# Designing a minibinder against ribonuclease VapC

An arginine followed by two prolines marks one loop of ribonuclease VapC from a Gemmatimonadota bacterium. The binding site ran from this loop across neighbouring strands to the target's N-terminus, and the starting 92-residue minibinder met it mainly with helices 3 and 4. All structures and binding outcomes here came from computational prediction, and none was measured.

Target sequence: MTMVDEILFADTNVFLAATDRSRKHHAEARELLQAAGGGKAVLAVSGQIIREYLVVATRPVEVNGLGLAVEDALKNIDVFTRPPFLFCEESERVSRRLRDLVQTHRLTGKRVHDGNIVATMLAEGIDRLITENAGDFASFKEIEAIGLAFMRL

Starting binder: NYLSPEELLRRLREGNRELTKKKTPEQVRDFEEVFKKLIKEVKKVLERDGKLTKEQAQEVGNKVYDEVIEDRKLKRASVLLYYMMVKIVLNP

Co-folded model of the target and the binder:
Amino acid sequence: MTMVDEILFADTNVFLAATDRSRKHHAEARELLQAAGGGKAVLAVSGQIIREYLVVATRPVEVNGLGLAVEDALKNIDVFTRPPFLFCEESERVSRRLRDLVQTHRLTGKRVHDGNIVATMLAEGIDRLITENAGDFASFKEIEAIGLAFMRL
Amino acid sequence: NYLSPEELLRRLREGNRELTKKKTPEQVRDFEEVFKKLIKEVKKVLERDGKLTKEQAQEVGNKVYDEVIEDRKLKRASVLLYYMMVKIVLNP
Repeated sequence: MTMVDEILFADTNVFLAATDRSRKHHAEARELLQAAGGGKAVLAVSGQIIREYLVVATRPVEVNGLGLAVEDALKNIDVFTRPPFLFCEESERVSRRLRDLVQTHRLTGKRVHDGNIVATMLAEGIDRLITENAGDFASFKEIEAIGLAFMRL
Repeated sequence: NYLSPEELLRRLREGNRELTKKKTPEQVRDFEEVFKKLIKEVKKVLERDGKLTKEQAQEVGNKVYDEVIEDRKLKRASVLLYYMMVKIVLNP
């Protein structure tokens, strides 16, 4: 933990949990974001995470969204896309890694989105993912998925 | 509460070396380019105020980030150097 790169990729649901006080893991998500602001970890995010966040954040509460005004959702992603957050590019390099992961893991349907998170991580040399649903990533042996409830910094 | 200017600069140089010791020569050059910008801005603050607070470190880090945001490799270096600097300031 001295000056070693401690970079943790944060799944979309981490940011949603940090935003929505009613989420089961709201407190854990807030603590994680505060730890990044306090210089205890570097959190990585990508354009995919931002797009997914915006979709759910602005969706009406009646259909399982957060019901945020566009302006409020945009203020939040401004925070998530600047230091101390590391923004990972959506590049051809990521796309090539995704193709390999789809072939290796036989990814279909919505699972391809999970694969793209892993591809982004691998393209940036990040091997740890923080998520509410670590089980969804269990088959990806290339990374370690850590549940919000079990993370310690 | 605050590192002396000399001790702060020393720790920033050591932190940059730590961040780069396992990197390729090309990556090291990227870090050195960004680090030069960072140190220039830090020295301005130290000359003006004699210290670097967390808030000033964040302002300096954001200024350097904005200068390099269009270059993916320099941008990445700037985020890691930002993190290193804030960590040093918070743990004198």

Each step made one or more swaps in the baseline, the best binder up to that point.

## The end of helix 4 and its surroundings

Step 1 combined p.Lys23Asn, p.Lys87Leu and p.Ile88His. The binder's Lys23, in a loop, had no lasting target contact. On helix 4, Lys87 and Ile88 rested against target Met3, and Lys87 hydrogen-bonded to the backbone of target Thr2. The set was predicted to be harmful, and no reliable bound structure emerged. Leucine cannot make that side-chain hydrogen bond and histidine is more polar than isoleucine, so the hold on the N-terminus may have suffered.

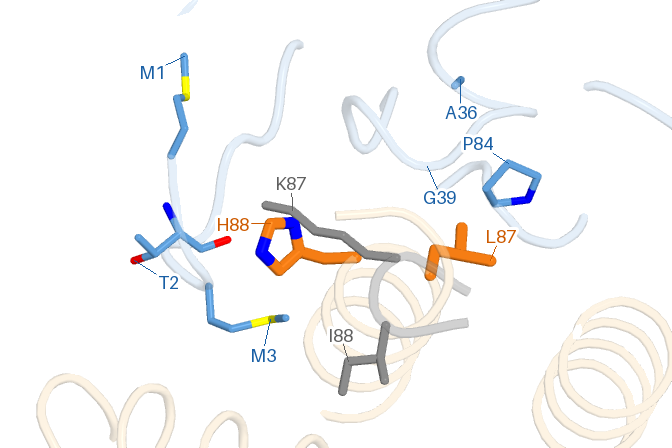
Swaps p.Lys87Leu and p.Ile88His, laid onto the baseline's pose near target Thr2 and Met3, with old side chains gray, new ones orange and target residues blue. Dashes in these pictures mark polar contacts in a single prediction; the text goes by what most predictions agree on, which may be fewer bonds.

Step 2 brought p.Thr24Asp in a loop, p.Lys54Val on helix 3 and p.Val86Met on helix 4. Of the old residues, only Lys54 reached the target, grazing Gly37. Computed binding stayed about level, and the baseline was kept. None of the new side chains found a steady partner, which suggested that these positions contributed little here.

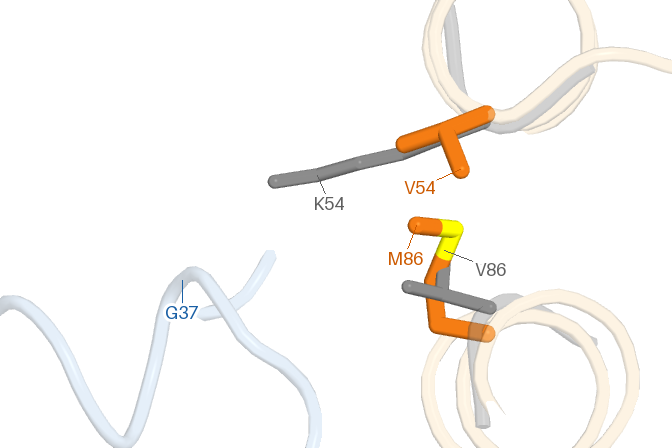
Swaps p.Lys54Val and p.Val86Met, with target Gly37.

## The strands and the arginine loop

Step 3 joined p.Leu19Trp, p.Arg72Gln and p.Val79Met. Leu19, on helix 1, brushed target Asp5. On helix 4, Val79 lay against target Leu86, while Arg72 touched target Glu89, sat near the like charge of Arg93 and formed a salt bridge with Glu124. These swaps were expected to reduce affinity, and the variant could not be placed with confidence. The lost charge or the added bulk could have been responsible.

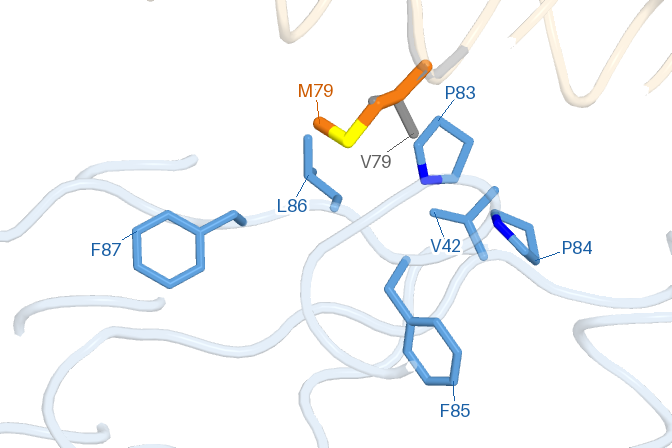
Swap p.Val79Met, laid onto the baseline's pose near target Val42, Pro84 and Leu86.

Step 4 tried p.Glu18Ala, p.Asn62Gln and p.Lys87Arg. Glu18, on helix 1, had no steady partner, Asn62 on helix 3 hydrogen-bonded to target Arg82, and Lys87 held target Thr2 and Met3. The combination was predicted to be harmless but was not adopted. Arg87 settled against target Val4, and binder residues 62, 65 and 66 all let go of Arg82. A new hydrogen bond from the binder's Tyr83 to the backbone of target Pro84 may have partly compensated.

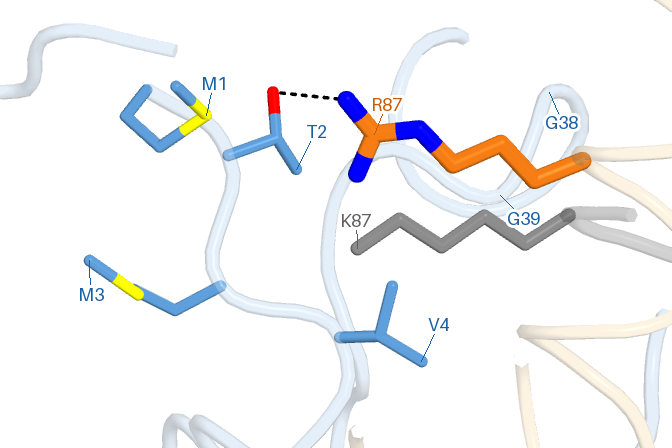
Swap p.Lys87Arg, with target Thr2, Met3 and Val4.

In step 5, p.Glu18Gln alone removed the charge from that unengaged helix 1 residue. No real change in affinity was expected, so the baseline stood. The binder's Gln18 and Leu19 now met target Met3 while Lys87 left it, apparently an even trade.

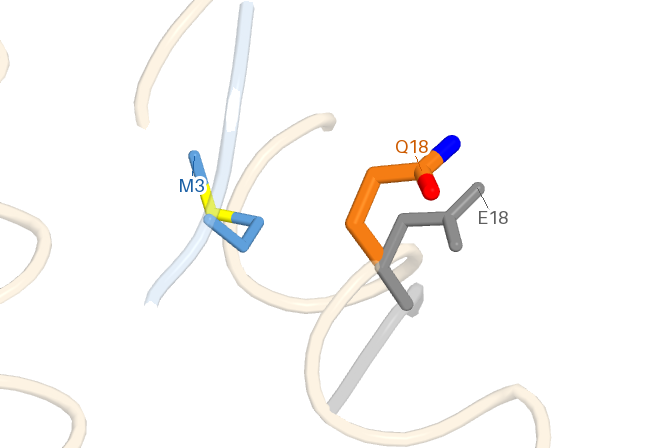
Swap p.Glu18Gln beside target Met3.

Step 6 made p.Tyr65Leu on helix 3, where the tyrosine lay against target Arg82 and Pro83. Computed binding went down, and the bound arrangement became uncertain. A flat aromatic ring suits both an arginine side chain and a proline ring, and the shorter, branched leucine probably could not cover them as well.

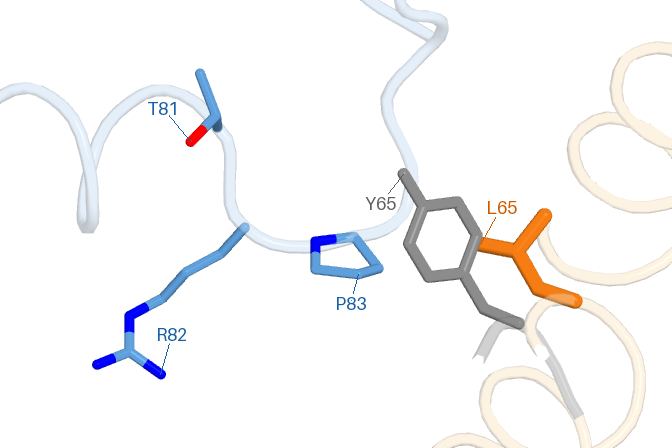
Swap p.Tyr65Leu, with target Thr81, Arg82 and Pro83.

Step 7 grouped p.Lys54Arg, p.Val79Ser and p.Lys87Met. The old residues had grazed target Gly37, touched Leu86, and held Thr2 and Met3, respectively. The prediction was that the group would be harmful, and it yielded no trustworthy complex. Serine offers little to a hydrophobic neighbour and methionine lacks lysine's hydrogen-bond donor, but neither effect was isolated.

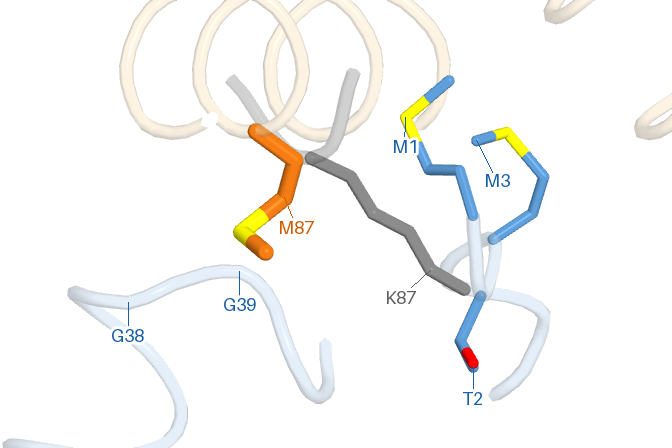
Swap p.Lys87Met near target Thr2, Met3 and Gly39.

## The N-terminus and the glycine loop

Step 8, p.Leu19Gly, removed the helix 1 side chain that brushed target Asp5. Computed binding hardly moved, and the baseline remained. Gly19 lightly touched target Met3, while the binder's Asn62 lost its bond to Arg82 and its Lys87 released Thr2 and Met3. Those contacts appeared dispensable, so their loss alone was unlikely to explain steps 1 and 7.

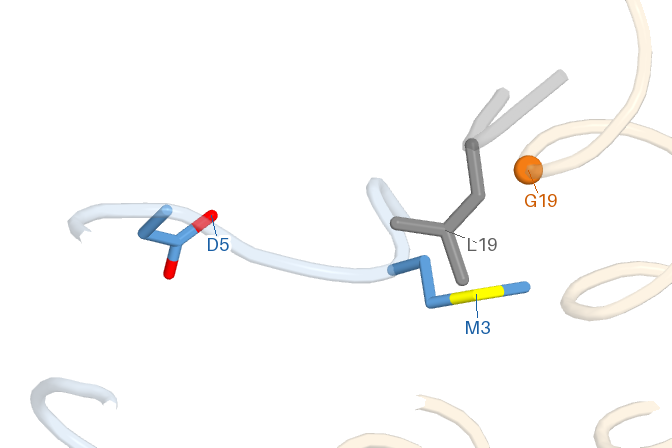
Swap p.Leu19Gly, with target Met3 and Asp5.

Step 9 changed helix 4 with p.Lys75Asn, p.Tyr83Lys and p.Ile88Phe. Lys75 formed a salt bridge with target Glu89, Tyr83 lay along target Gly39, Lys40, Ala41 and Val42, and Ile88 touched target Met3. Affinity was expected to fall, and no dependable binding mode was found. Possible causes included the broken salt bridge and a long, charged side chain facing a largely uncharged surface.

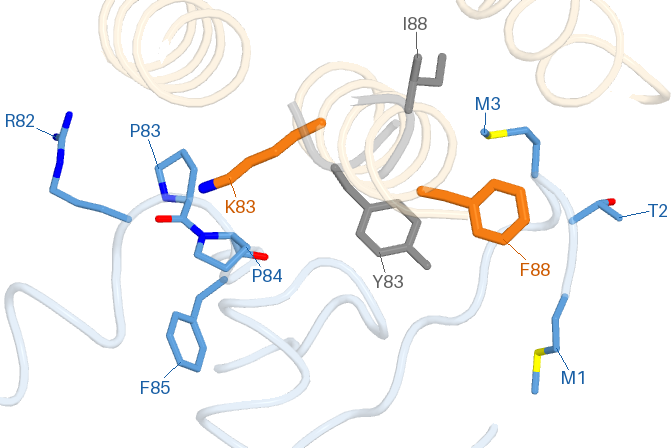
Swaps p.Tyr83Lys and p.Ile88Phe, laid onto the baseline's pose near target Met3, Pro83 and Pro84.

Step 10 made only p.Tyr83Ser, replacing the ring that lay along target Gly39 to Val42. It was expected to enhance affinity greatly, and the variant became the baseline. Ser83 only skimmed target Val4, Gly39, Ala41, Val42 and Pro84, but its neighbours gained: the binder's Val79 reached target Val42 and Pro84, and its Val86 reached Gly38. Binder contacts from Arg72 to Glu89 and from Met84 to Met3 were lost. The tyrosine had probably propped helix 4 away from the target, and a small residue let it settle.

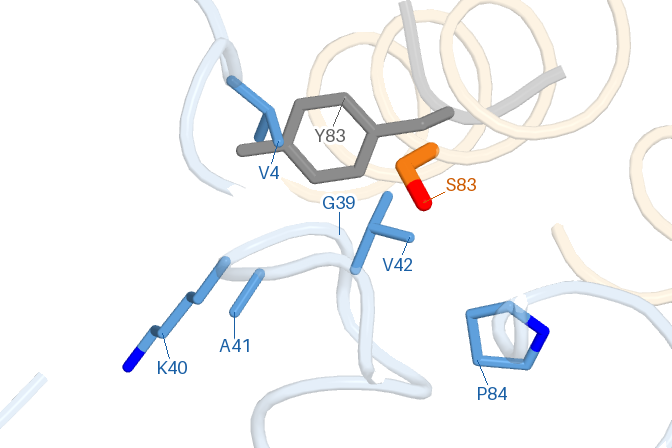
Swap p.Tyr83Ser, with target Val4, Gly39 to Val42, and Pro84.

Step 11 applied p.Arg72Pro, p.Leu80Thr and p.Ser83Leu. Arg72 paired with target Glu124, Leu80 touched target Ile7 and Val42, and Ser83 skimmed the loop around target Gly39. Computed binding went down sharply, leaving no credible docked structure. Each swap was suspect: proline removes the salt bridge and can disturb a helix, threonine shrinks a hydrophobic contact, and leucine returns bulk to position 83.

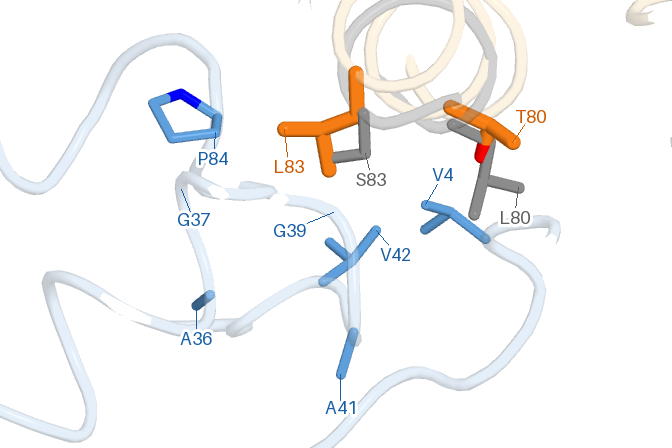
Swaps p.Ser83Leu and p.Leu80Thr near target Val4, Gly39 and Val42.

Step 12 combined p.Arg11Phe, p.Ser83Asn and p.Lys87Gln. Arg11, on helix 1, had no steady target contact, Ser83 lay lightly on the glycine loop, and Lys87 now rested on target Gly39. Together the swaps were predicted to be very harmful. Asn83 did hydrogen-bond to the backbones of target Val4 and Gly39, but Gln87 made only glancing contacts, Phe11 made none, and the binder's Leu80 lost target Val42. Even asparagine may have been too large at 83, although the other swaps could share the blame.

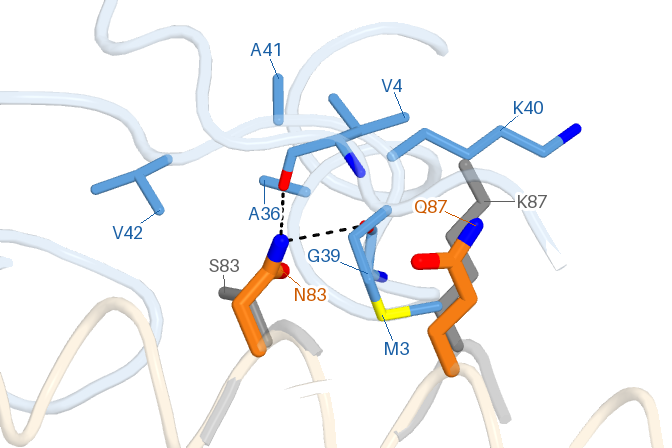
Swaps p.Ser83Asn and p.Lys87Gln, with target Met3, Val4, Gly39 and Val42.

## The rim of the interface

Step 13 was p.Val86Ile, at a helix 4 residue touching target Gly38. It was predicted to be harmless, and the baseline was unchanged. Isoleucine kept the same contact, its extra carbon apparently adding nothing useful.

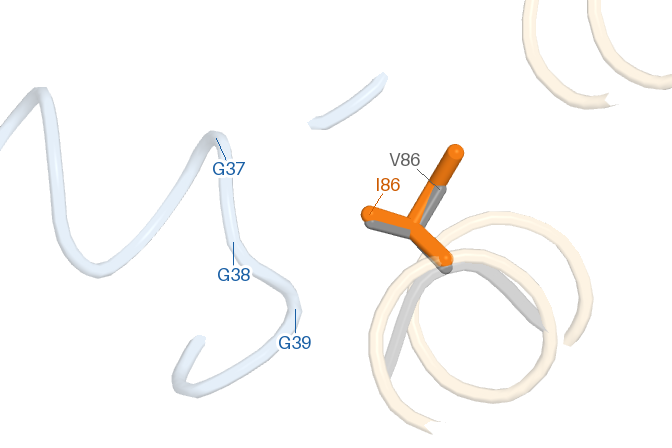
Swap p.Val86Ile beside target Gly37, Gly38 and Gly39.

Step 14, p.Glu55Lys, reversed a helix 3 charge that had no steady target partner. Computed binding held about steady, and the swap was left behind. The lysine was equally unengaged, probably too distant for its charge to matter.

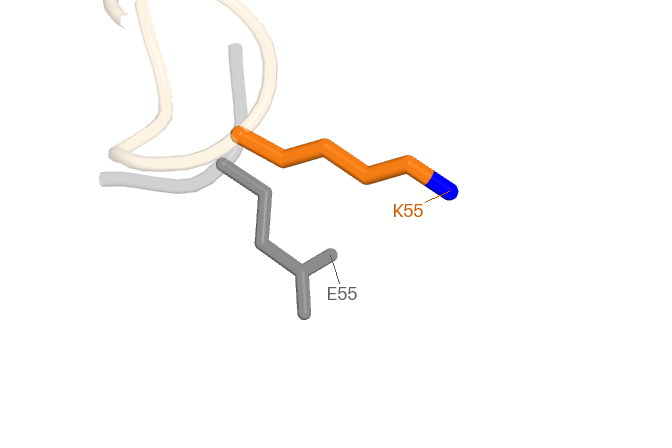
Swap p.Glu55Lys, with no target residue close enough to draw.

In step 15, p.Glu18Ser shortened the free glutamate on helix 1. Affinity was expected to stay much the same, so the baseline stayed too. Ser18 made no lasting contact, though the binder's Lys87 picked up target Met1. With alanine and glutamine also tolerated earlier, position 18 seemed permissive.

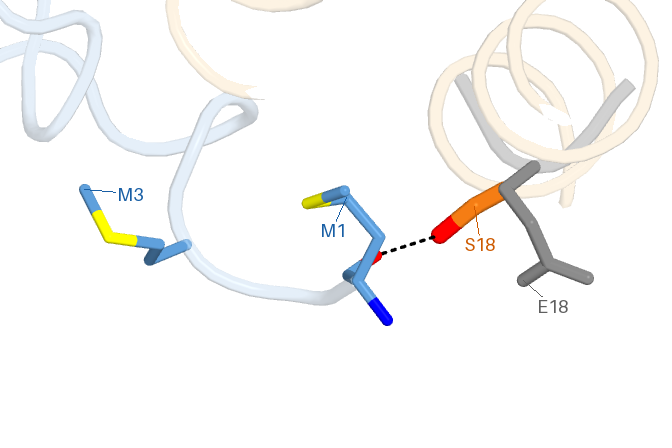
Swap p.Glu18Ser, with target Met1 and Met3.

## Along helix 4 and the loop before it

Step 16 introduced p.Ile69Lys, p.Lys73Asp and p.Lys87Tyr. Ile69, in the loop, and Lys73, on helix 4, lacked steady target contacts, while Lys87 touched target Gly39. The trio was predicted to be helpful and was carried forward as the baseline. Tyr87 spread across target Met1, Thr2, Met3, Gly39 and Lys40. The binder's Arg76 gained target Ile7, and its Ser83 sat more firmly on Gly39. Asp73 stayed free, and Lys69 came near the like charge of target Arg82. The broad tyrosine ring was the likeliest contributor, but it was never tested alone.

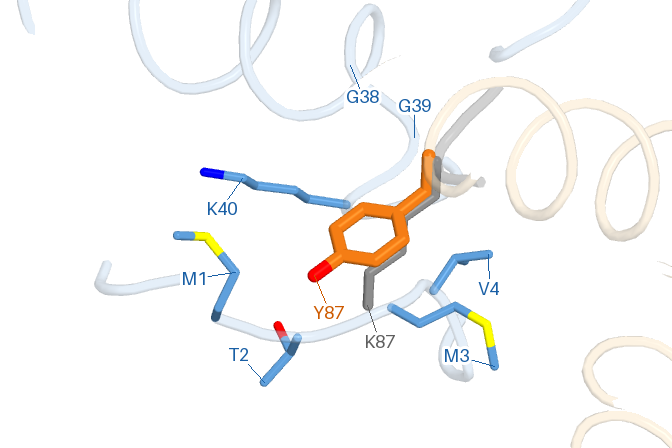
Swap p.Lys87Tyr, with target Met1 to Val4 and Gly38 to Lys40.

Step 17 made p.Lys69Arg, p.Arg76Trp and p.Tyr82Thr. Lys69 sat near target Arg82, and the binder's Tyr82 covered target Pro83 and Pro84. Arg76 lay against target Ile7 and Leu86 and held Glu124 by both a salt bridge and a backbone hydrogen bond. A large reduction in affinity was expected. Trp76 touched target Ile7, Leu86, Glu124 and Ile126 but lost the polar bonds, Thr82 reached only Pro83, and Arg69 remained beside a like charge. The binder's Val79 and Ser83 also loosened from target Val42 and Gly39. Added hydrophobic surface apparently could not offset these combined losses.

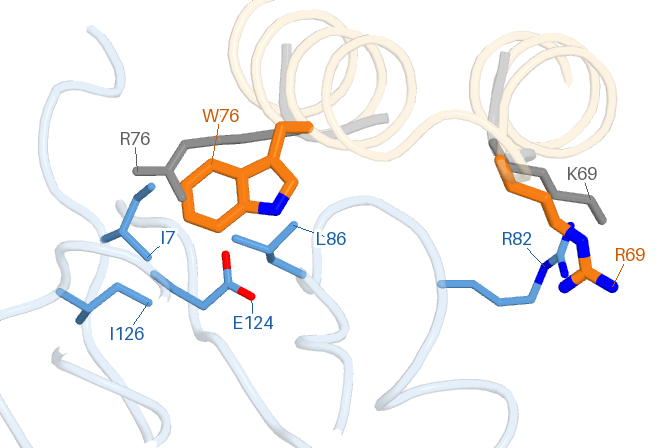
Swaps p.Arg76Trp and p.Lys69Arg, with target Ile7, Arg82, Leu86, Glu124 and Ile126.

Step 18 returned to p.Val86Ile, now next to the binder's Tyr87, with the valine still on target Gly38. Computed binding was essentially unchanged, and valine was retained. Isoleucine again met Gly38, suggesting that either branched side chain would serve.

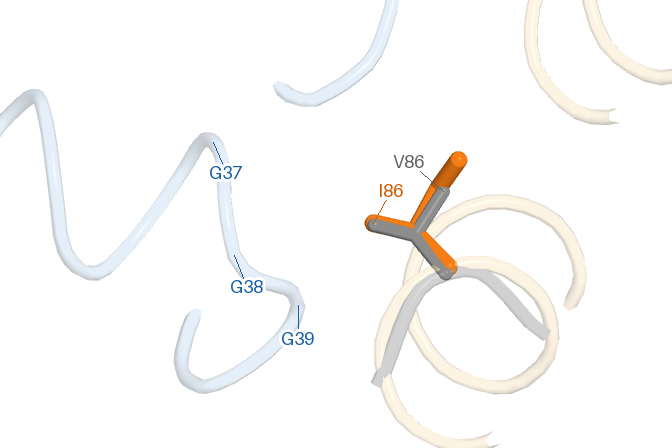
Swap p.Val86Ile, with target Gly37 to Gly39.

## The whole interface

The best design was the step 16 baseline, carrying p.Ile69Lys, p.Lys73Asp, p.Tyr83Ser and p.Lys87Tyr. Its interface was modelled with confidence, and it was expected to bind far better than the starting design.

Final binder: NYLSPEELLRRLREGNRELTKKKTPEQVRDFEEVFKKLIKEVKKVLERDGKLTKEQAQEVGNKVYDEVKEDRDLKRASVLLYSMMVYIVLNP

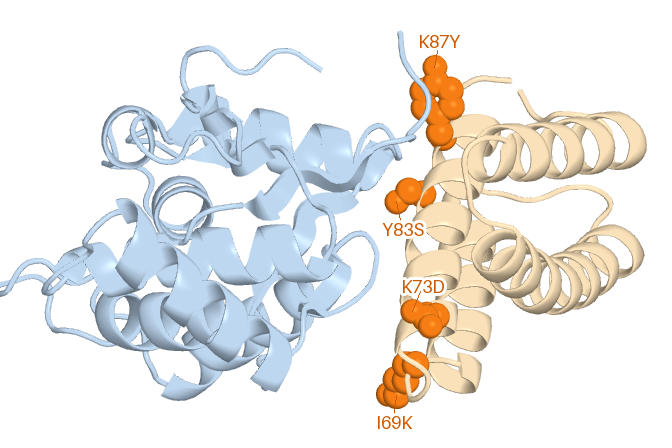
The whole final complex, with the target pale blue, the binder pale orange and side chains that differ from the start as orange spheres.

The predictions favored a closely seated helix 4, above all with a small residue at binder position 83 facing the target's glycine loop. Around it they favored hydrophobic Val79 and Leu80 against target Ile7, Val42, Pro84 and Leu86, valine or isoleucine at 86, and probably tyrosine at 87 across the target's N-terminus.

At the target's arginine and prolines, the preferred binder residues were aromatic Tyr65 and Tyr82, with Asp66 supplying a salt bridge. Binder Arg72 and Arg76 provided positive charge for target Glu124. The evidence for positions 65 and 83 came from single swaps, whereas most other preferences rested on grouped swaps or modelled contacts.

The predictions argued against bulk at 83 and leucine at 65, and more tentatively against replacing either arginine or shrinking residues 79, 80 and 82. They gave little reason to work on peripheral positions such as 18 and 55.